A histidine sits amid the site we are exploring, with oily side chains and arginines for company. It belongs to our target, a globin from an Alphaproteobacteria bacterium, and our binder is a nanobody. Every structure and binding effect here is computed, not measured.

Here is the target: MNLDPAEKAVLRDSFAALQPYAEQASVEFYETLFELDPRLRGLFRDDLQGQGMRFMTALGLVVGLLDDPQRLQRRLQDLGRAHAAFGLTAQDYQTMSEAFYITLRQTLGPELAPEAGRAWRRAFTMMCEAMLAAGRD

And here is the starting nanobody: QVQLVESGGGLVQAGGSLRLSCAASGSLSSFSIVGWYRQAPGKERELVAAINTGTSNTYYADSVKGRFTISRDNAKNTVYLQMNSLKPEDTAVYYCAALKAFDVDPYWGQGTQVTVSS

The predicted pose of the binder on its target:
Amino acid sequence: MNLDPAEKAVLRDSFAALQPYAEQASVEFYETLFELDPRLRGLFRDDLQGQGMRFMTALGLVVGLLDDPQRLQRRLQDLGRAHAAFGLTAQDYQTMSEAFYITLRQTLGPELAPEAGRAWRRAFTMMCEAMLAAGRD
Amino acid sequence: QVQLVESGGGLVQAGGSLRLSCAASGSLSSFSIVGWYRQAPGKERELVAAINTGTSNTYYADSVKGRFTISRDNAKNTVYLQMNSLKPEDTAVYYCAALKAFDVDPYWGQGTQVTVSS
């Protein structure tokens, strides 16, 4: 892992900036995700707004625990186990990361810090590794 | 709104079997995943087994693979955990849990005690 304080600040600031638009961003995220990989439609059924808001809540958990890495690891492992029956792969998480970054850029535009893409990609990599490792325990 | 009620717990000798049931007052199909957790005294609650309500994919913790089987009866709106070859370390309160996609916390039942004596 090893997010530095500047990366954590970028994650917090961009996530906070996204919140006034969370419902719209949630729908755009899933529309983008399904364009990138139509197979994922079968995993995420027709409640896009509700599902998108739960996804935002899950990201909020990660952002809220950036300064408590041991607790963050445990919560990600719990989430990974709880979602293990979805059968998501590392590639699926990478596709979700790309869809999220596209959504973030489209929603925030010039307000998005230049470093945000790298910071969120590293955060998604960390989340993916923790969640998939929990499914193998 | 949905209430989960576990049953089938009890006292059993090591090597024995129990079948736990989780009945729901509302539709389990409104959840993406239904599963079983357990909590032994002084330990954190841990996931034991789960089933995807749409795809029927399953998950098992390594400690129970080959011994426990999760299954679902859609007509009865019930999820089962068949527990075979029970060991004293399986002693715990077992909780049914239901989860929508990306919930950070499941909906919990009240729990049922399983005690495995040596």
């Amino acid at each position: 892992m090893n997010l530095d304080p500047a990366e954590k600040a970028v994650l917090r600031d961009s996530f906070a900036a996204l919140q006034p638009y969370a419902e719209q961003a949630s729908v755009e995220f899933y529309e983008t995700l399904f364009e990138l990989d139509p197979r994922l439609r079968g995993l995420f059924r027709d409640d896009l707004q509700g599902q998108g808001m739960r996804f935002m809540t899950a990201l909020g958990l990660v952002v809220g625990l950036l300064d408590d890495p041991q607790r963050l690891q445990r919560r990600l492992q719990d989430l990974g186990r709880a979602h293990a029956a979805f059968g998501l792969t590392a590639q699926d998480y990478q596709t979700m990361s790309e869809a999220f970054y596209i959504t973030l850029r489209q929603t925030l535009g010039p307000e998005l810090a230049p470093e945000a893409g790298r910071a969120w990609r590293r955060a998604f990599t960390m989340m993916c590794e923790a969640m998939l490792a929990a499914g193998r325990d | 709104q949905v209430q989960l009620v576990e049953s089938g717990g009890g006292l059993v000798q090591a090597g024995g079997s129990l079948r736990l049931s989780c009945a729901a007052s509302g539709s389990l199909s409104s959840f993406s995943i239904v599963g079983w957790y357990r909590q032994a005294p002084g330990k954190e609650r841990e996931l034991v087994a789960a089933i995807n309500t749409g795809t029927s994919n399953t998950y098992y913790a390594d400690s129970v693979k080959g011994r426990f089987t999760i299954s679902r009866d859609n007509a009865k709106n019930t999820v089962y955990l068949q527990m075979n070859s029970l060991k004293p370390e399986d002693t715990a309160v077992y909780y049914c849990a239901a989860l929508k996609a990306f919930d950070v916390d499941p909906y919990w039942g009240q729990g049922t005690q399983v005690t495995v004596s040596s």

Numbering runs sequentially along each chain, not by an antibody scheme, and that histidine is His83. The nanobody meets it and its surroundings mainly through three loops, CDR1, CDR2 and CDR3. Each variant alters the working design, our best so far. Mutated residues are always the binder's, and the partners they touch are the target's.

## Variant 1: position 103

We begin in CDR3 with leucine in place of Asp103, which forms a salt bridge with the target's Arg54. The thing to know is that this weakens the predicted interaction. Leucine finds Phe55 and Met131, and its backbone hydrogen-bonds to His83, but apparently that cannot repay the lost charge pair.

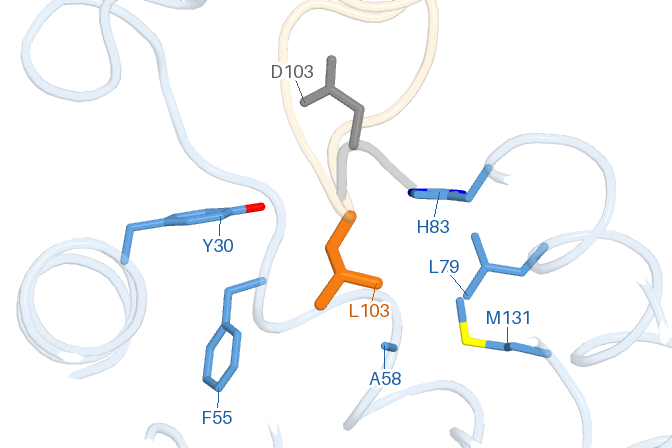
Leucine (orange) in place of Asp103 (gray, old binder laid onto the new pose), with target Phe55, His83 and Met131 (blue). Dashes in these pictures mark polar contacts in a single prediction; the text counts only contacts that most of the models share.

## Variant 2: position 102

Next door, we put aspartate in place of Phe102, whose ring lies against the target's Phe44, Arg54, Phe55 and Met96. This greatly weakens predicted binding. No reliable pose emerges; burying a charge in that oily pocket is probably costly.

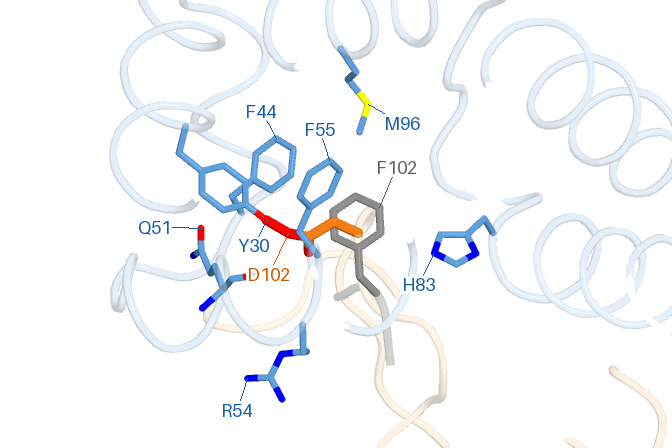
Aspartate in place of Phe102, with target Phe44, Phe55 and Met96.

## Variant 3: position 102 again

Now take tyrosine in place of Phe102, in the same pocket. This likely disfavors complex formation, and strongly. The binder cannot be placed with confidence; perhaps the added hydroxyl finds no suitable partner.

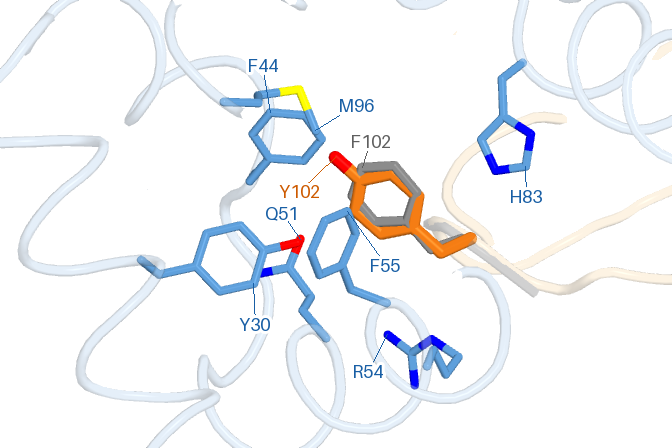
Tyrosine in place of Phe102, with target Tyr30, Phe44 and Phe55.

## Variant 4: CDR2

Here we have aspartate in place of Thr53, which grazes the target's Arg45, and glutamine in place of Tyr59, which rests on Ala84. If you make both mutations, predicted binding goes down. The pose is uncertain, so contacts cannot tell us why.

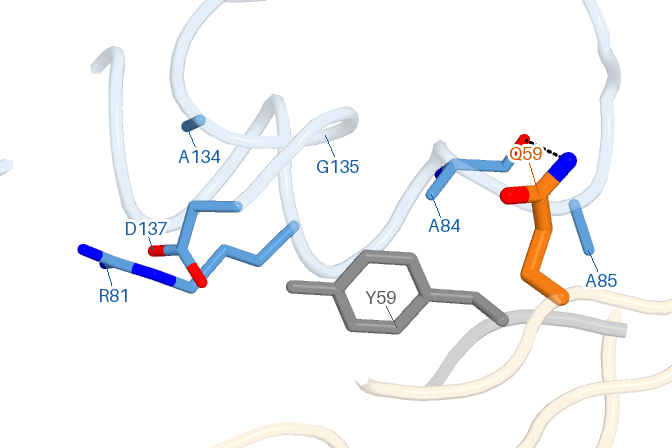
Glutamine in place of Tyr59, with target Arg81, Ala84 and Ala85.

## Variant 5: positions 99 and 103

We try tyrosine in place of Leu99, which touches Ala82 and His83, and asparagine in place of Asp103, Arg54's partner. For binding, this presumably makes the nanobody far inferior to the working design. Losing the charge may matter, but we have no trustworthy structure.

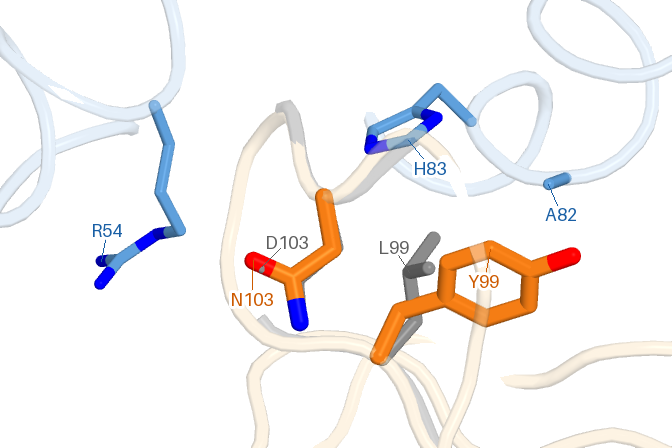
Tyrosine in place of Leu99 and asparagine in place of Asp103, with target Arg54, Ala82 and His83.

## Variant 6: back to 102

Consider tryptophan in place of Phe102, the ring among Phe44, Phe55 and Met96. What to know here is that the modelled interaction strengthens. Tryptophan keeps those neighbors, reaches Leu88 and hydrogen-bonds to the target's Tyr30. Its larger ring plausibly fills the pocket better. This becomes our working design.

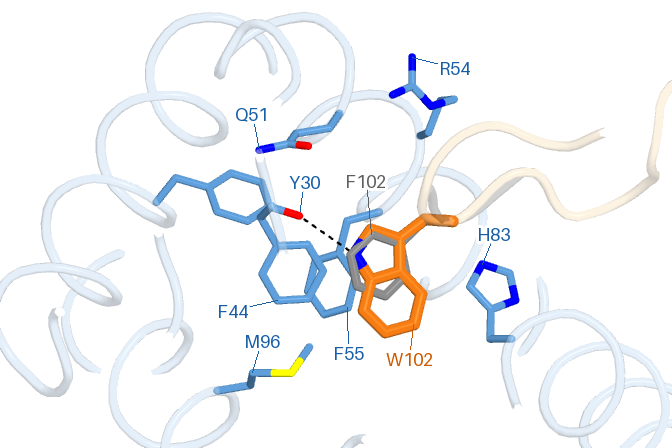
Tryptophan in place of Phe102, with target Tyr30, Phe55 and Met96.

## Variant 7: positions 32 and 101

We pair asparagine in place of Ser32, a CDR1 residue touching Phe86, with phenylalanine in place of Ala101, which touches Phe44 and Phe86. Together they strengthen predicted binding.

Asn32 hydrogen-bonds to the backbone of the target's Leu43, while Phe101 spreads across Leu43, Phe44, His83, Phe86, Leu88 and Met96. The binder's Lys100 gains a salt bridge to Asp46. Its Trp102 gives up Phe44, Leu88 and the Tyr30 bond, so that bond seems dispensable. Fuller packing may explain the gain, though we cannot credit either mutation alone. We keep both.

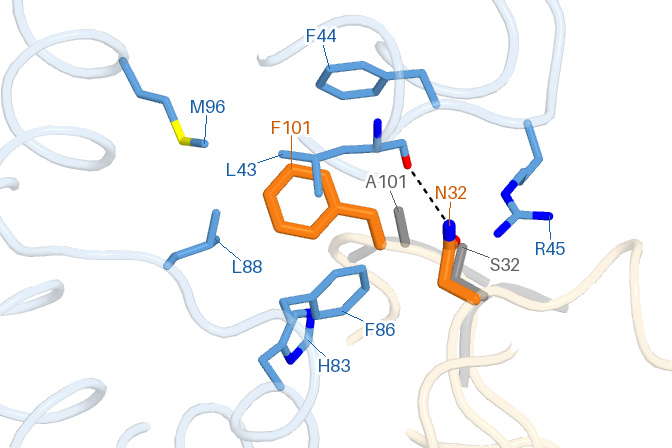
Asparagine in place of Ser32 and phenylalanine in place of Ala101, with target Leu43, Phe44 and Phe86.

## Variant 8: positions 99 and 101

Next come glutamine in place of Leu99, beside Ala82 and His83, and isoleucine in place of Phe101, on that broad oily patch. The pair likely disfavors complex formation heavily. Gln99 only brushes its neighbors, and Ile101 loses Leu43, His83, Leu88 and Met96, suggesting an underfilled interface.

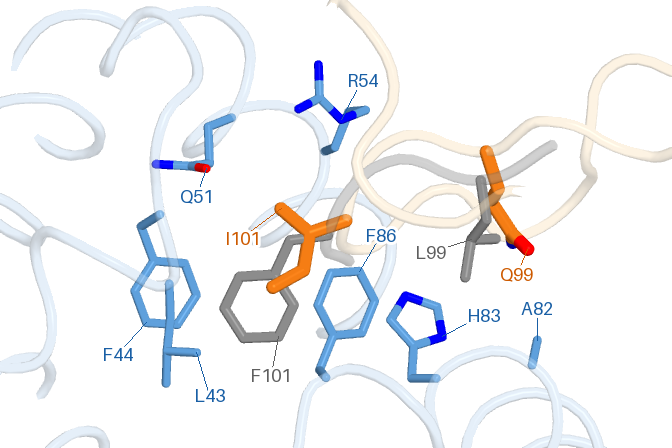
Glutamine in place of Leu99 and isoleucine in place of Phe101, with target Phe44, Ala82 and Phe86.

## Variant 9: CDR1 and CDR3

We put valine in place of Ile33, which contacts His83, Ala85 and Phe86; tyrosine in place of both pocket rings, Phe101 and Trp102; and threonine in place of salt-bridging Asp103. Make these together, and expected binding drops sharply. No dependable pose results, though buried hydroxyls and the missing charge are plausible causes.

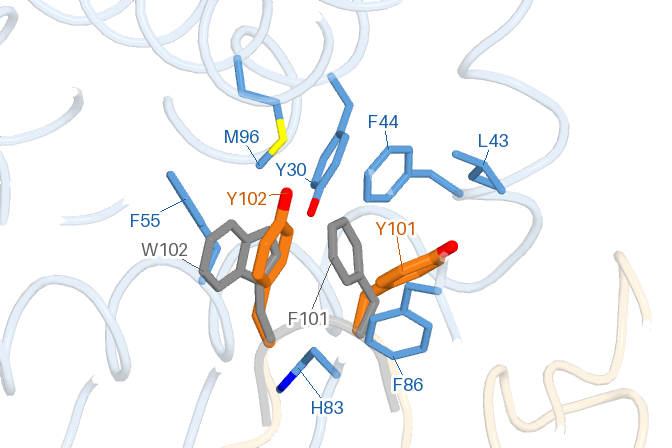
Tyrosine in place of both Phe101 and Trp102, with target Phe44, Phe55 and Met96.

## Variant 10: around the rim

Take glutamine in place of both Ser29 and Asn52, which hydrogen-bond to Arg45 and Ala85 respectively. Add aspartate in place of Tyr59, on Ala84, and tyrosine in place of Asp105, paired with Arg75. This presumably leaves a far poorer binder than the working design. Those hydrogen bonds and the salt bridge vanish, and Asp59 shifts to Ala85, so polar contacts at the rim may matter too.

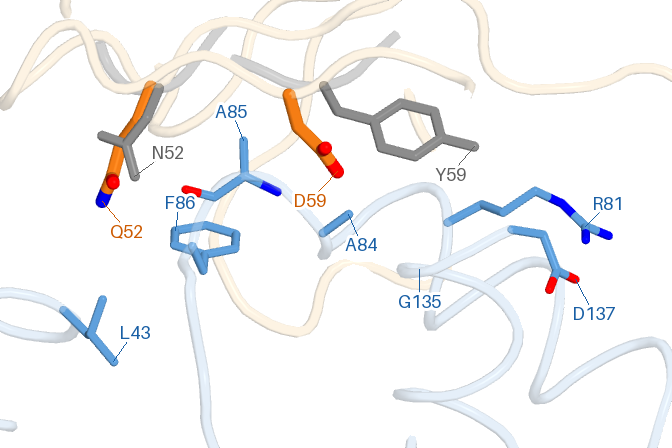
Glutamine in place of Asn52 and aspartate in place of Tyr59, with target Ala84, Ala85 and Phe86.

## Variant 11: positions 99 to 102

Now we have phenylalanine in place of Leu99, by Ala82 and His83, and glutamine in place of Lys100, by Asp46 and Arg54. The pocket gets isoleucine in place of Phe101 and phenylalanine in place of Trp102. The point to remember is that the computed interaction weakens greatly. Gln100 trades its salt bridge for hydrogen bonds to Gln51 and Arg54, while the smaller pocket residues lose Leu79, Leu88, Tyr93 and Met131, probably a costly retreat.

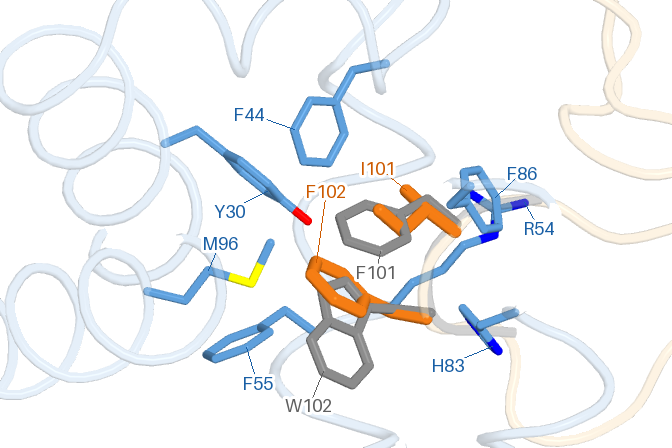
Isoleucine in place of Phe101 and phenylalanine in place of Trp102, with target Phe44, Phe55 and Phe86.

## Variant 12: positions 32 and 101 to 103

We combine serine in place of Asn32, bonded to Leu43; proline in place of Phe101 and phenylalanine in place of Trp102, both in the pocket; and glutamate in place of Asp103, paired with Arg54. These greatly weaken predicted binding. The Leu43 bond disappears, pocket contact shrinks, and glutamate touches Arg54 without a salt bridge. Any of these could contribute.

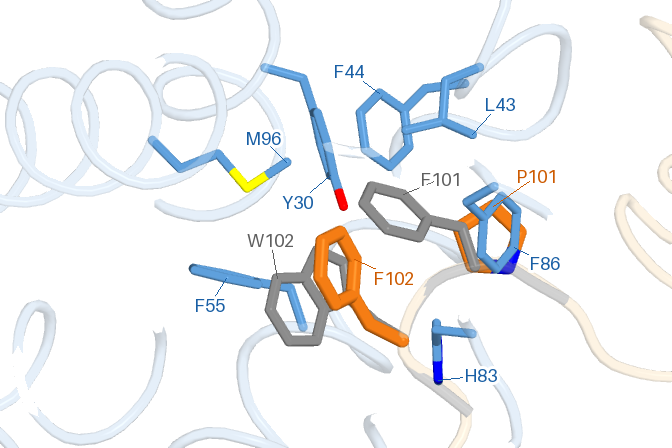
Proline in place of Phe101 and phenylalanine in place of Trp102, with target Phe44, Phe55 and Phe86.

## Variant 13: CDR2 and CDR3

Try leucine in place of Gly54, which skims Arg45; tryptophan in place of Leu99, on Ala82 and His83; tyrosine in place of Lys100, by Asp46 and Arg54; and isoleucine in place of Val104, on Thr57 and Ala58. This set likely favors complex formation.

Leu54 meets the target's Gly42, Trp99 hydrogen-bonds to Ala82's backbone, and Ile104 reaches Leu61. Tyr100 lies against Gln51 and Arg54, giving up the Asp46 salt bridge but perhaps relieving repulsion between lysine and arginine. We cannot separate these effects, and all four mutations join the working design.

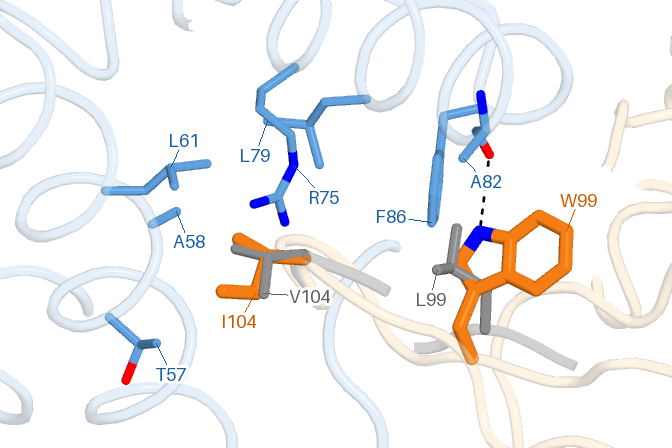
Tryptophan in place of Leu99 and isoleucine in place of Val104, with target Ala58, Leu61 and Ala82.

## Variant 14: positions 53, 59, 99 and 100

Here are glutamine in place of Thr53, hydrogen-bonded to Arg45; glutamate in place of Tyr59, on Arg81 and Ala84; isoleucine in place of Trp99, bonded to Ala82; and asparagine in place of Tyr100, on Gln51 and Arg54. If you make them all, modelled binding goes down. Positions 53 and 99 lose their hydrogen bonds, and the tyrosines' replacements touch less, which may outweigh new framework contacts with Arg81 and Ala82.

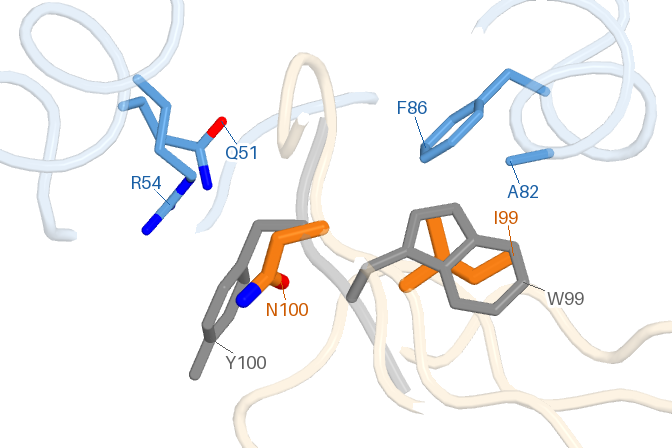
Isoleucine in place of Trp99 and asparagine in place of Tyr100, with target Arg54, Ala82 and Phe86.

## Variant 15: positions 52 and 103

We put tryptophan in place of Asn52, which hydrogen-bonds to Ala85's backbone, and leucine in place of Asp103, Arg54's partner. In binding terms, the result is presumably far inferior to the working design. The pose is unresolved. This leucine already hurt the prediction alone, and tryptophan may add crowding.

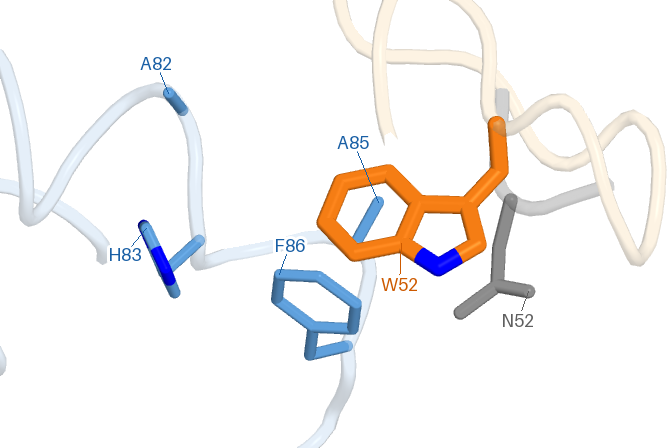
Tryptophan in place of Asn52, with target Ala85 and Phe86.

## Variant 16: positions 31, 33, 103 and 105

CDR1 gets leucine in place of Phe31, which grazes Arg45, and phenylalanine in place of Ile33, on Ala85 and Phe86. CDR3 gets tyrosine in place of Asp103 and proline in place of Asp105, the partners of Arg54 and Arg75. Together they weaken computed binding severely. Phe33 adds contact with His83, but both salt bridges and the binder's hydrogen bond to Leu43 go, probably the greater cost.

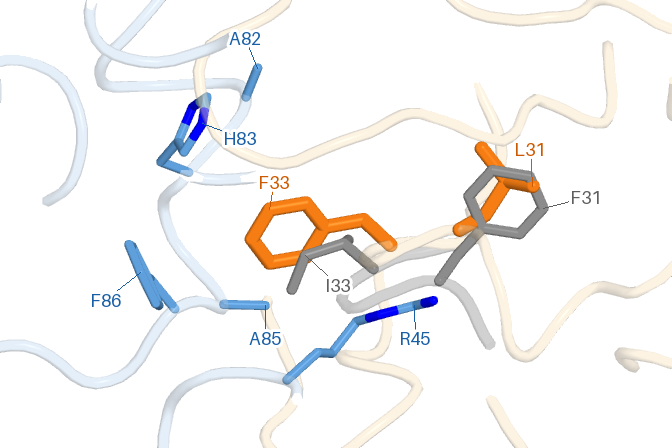
Leucine in place of Phe31 and phenylalanine in place of Ile33, with target Arg45, His83 and Phe86.

## Variant 17: positions 101 and 104

Consider proline in place of Phe101, which spans the patch around Phe44 and Phe86, and valine in place of Ile104, on Thr57, Ala58 and Leu61. This likely disfavors complex formation by a wide margin. Pro101 retains only Phe86, and Val104 only Ala58. Lost packing is a reasonable explanation, and proline may also constrain the loop.

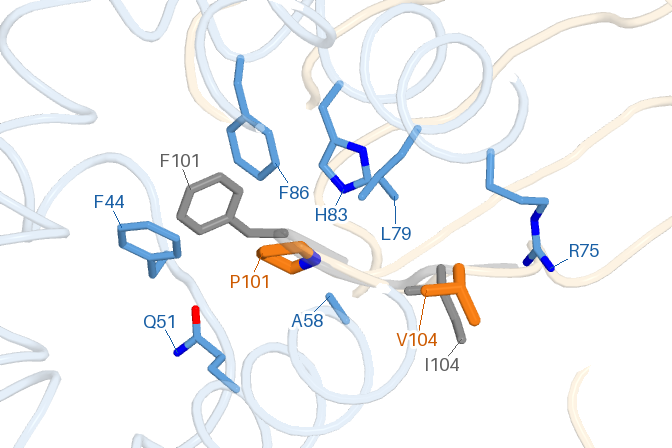
Proline in place of Phe101 and valine in place of Ile104, with target Phe44, Ala58 and Phe86.

## What this target wants

Our best design is variant 13, which also carries the mutations of variants 6 and 7. It is predicted to bind far better than the starting nanobody, with a confidently modelled interface.

Its sequence is: QVQLVESGGGLVQAGGSLRLSCAASGSLSSFNIVGWYRQAPGKERELVAAINTLTSNTYYADSVKGRFTISRDNAKNTVYLQMNSLKPEDTAVYYCAAWYFWDIDPYWGQGTQVTVSS

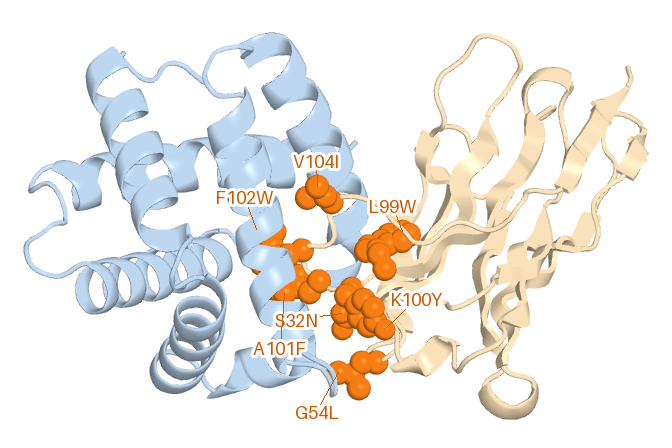
The final complex, with the target pale blue, the binder pale orange, and side chains that differ from the start as orange spheres.

The predictions favor large, oily rings at the heart of CDR3: Phe101 against the target's Phe44, Phe86 and Leu88, and Trp102 against Phe55, Tyr93, Met96 and Met131, its backbone bonded to His83. Beside them, they favor aspartates at binder positions 103 and 105, facing Arg54 and Arg75.

The evidence at 102 and 103 includes single mutations; everything else rests on combinations. Those favor the binder's Trp99 and Tyr100 as flanking rings, Ile33, Leu54 and Ile104 for nonpolar packing, and Asn32 and Asn52 for hydrogen bonds to the target's backbone.

For better predicted binding, avoid aspartate or tyrosine at 102, smaller side chains at 101, and giving up the acids that meet the target's arginines.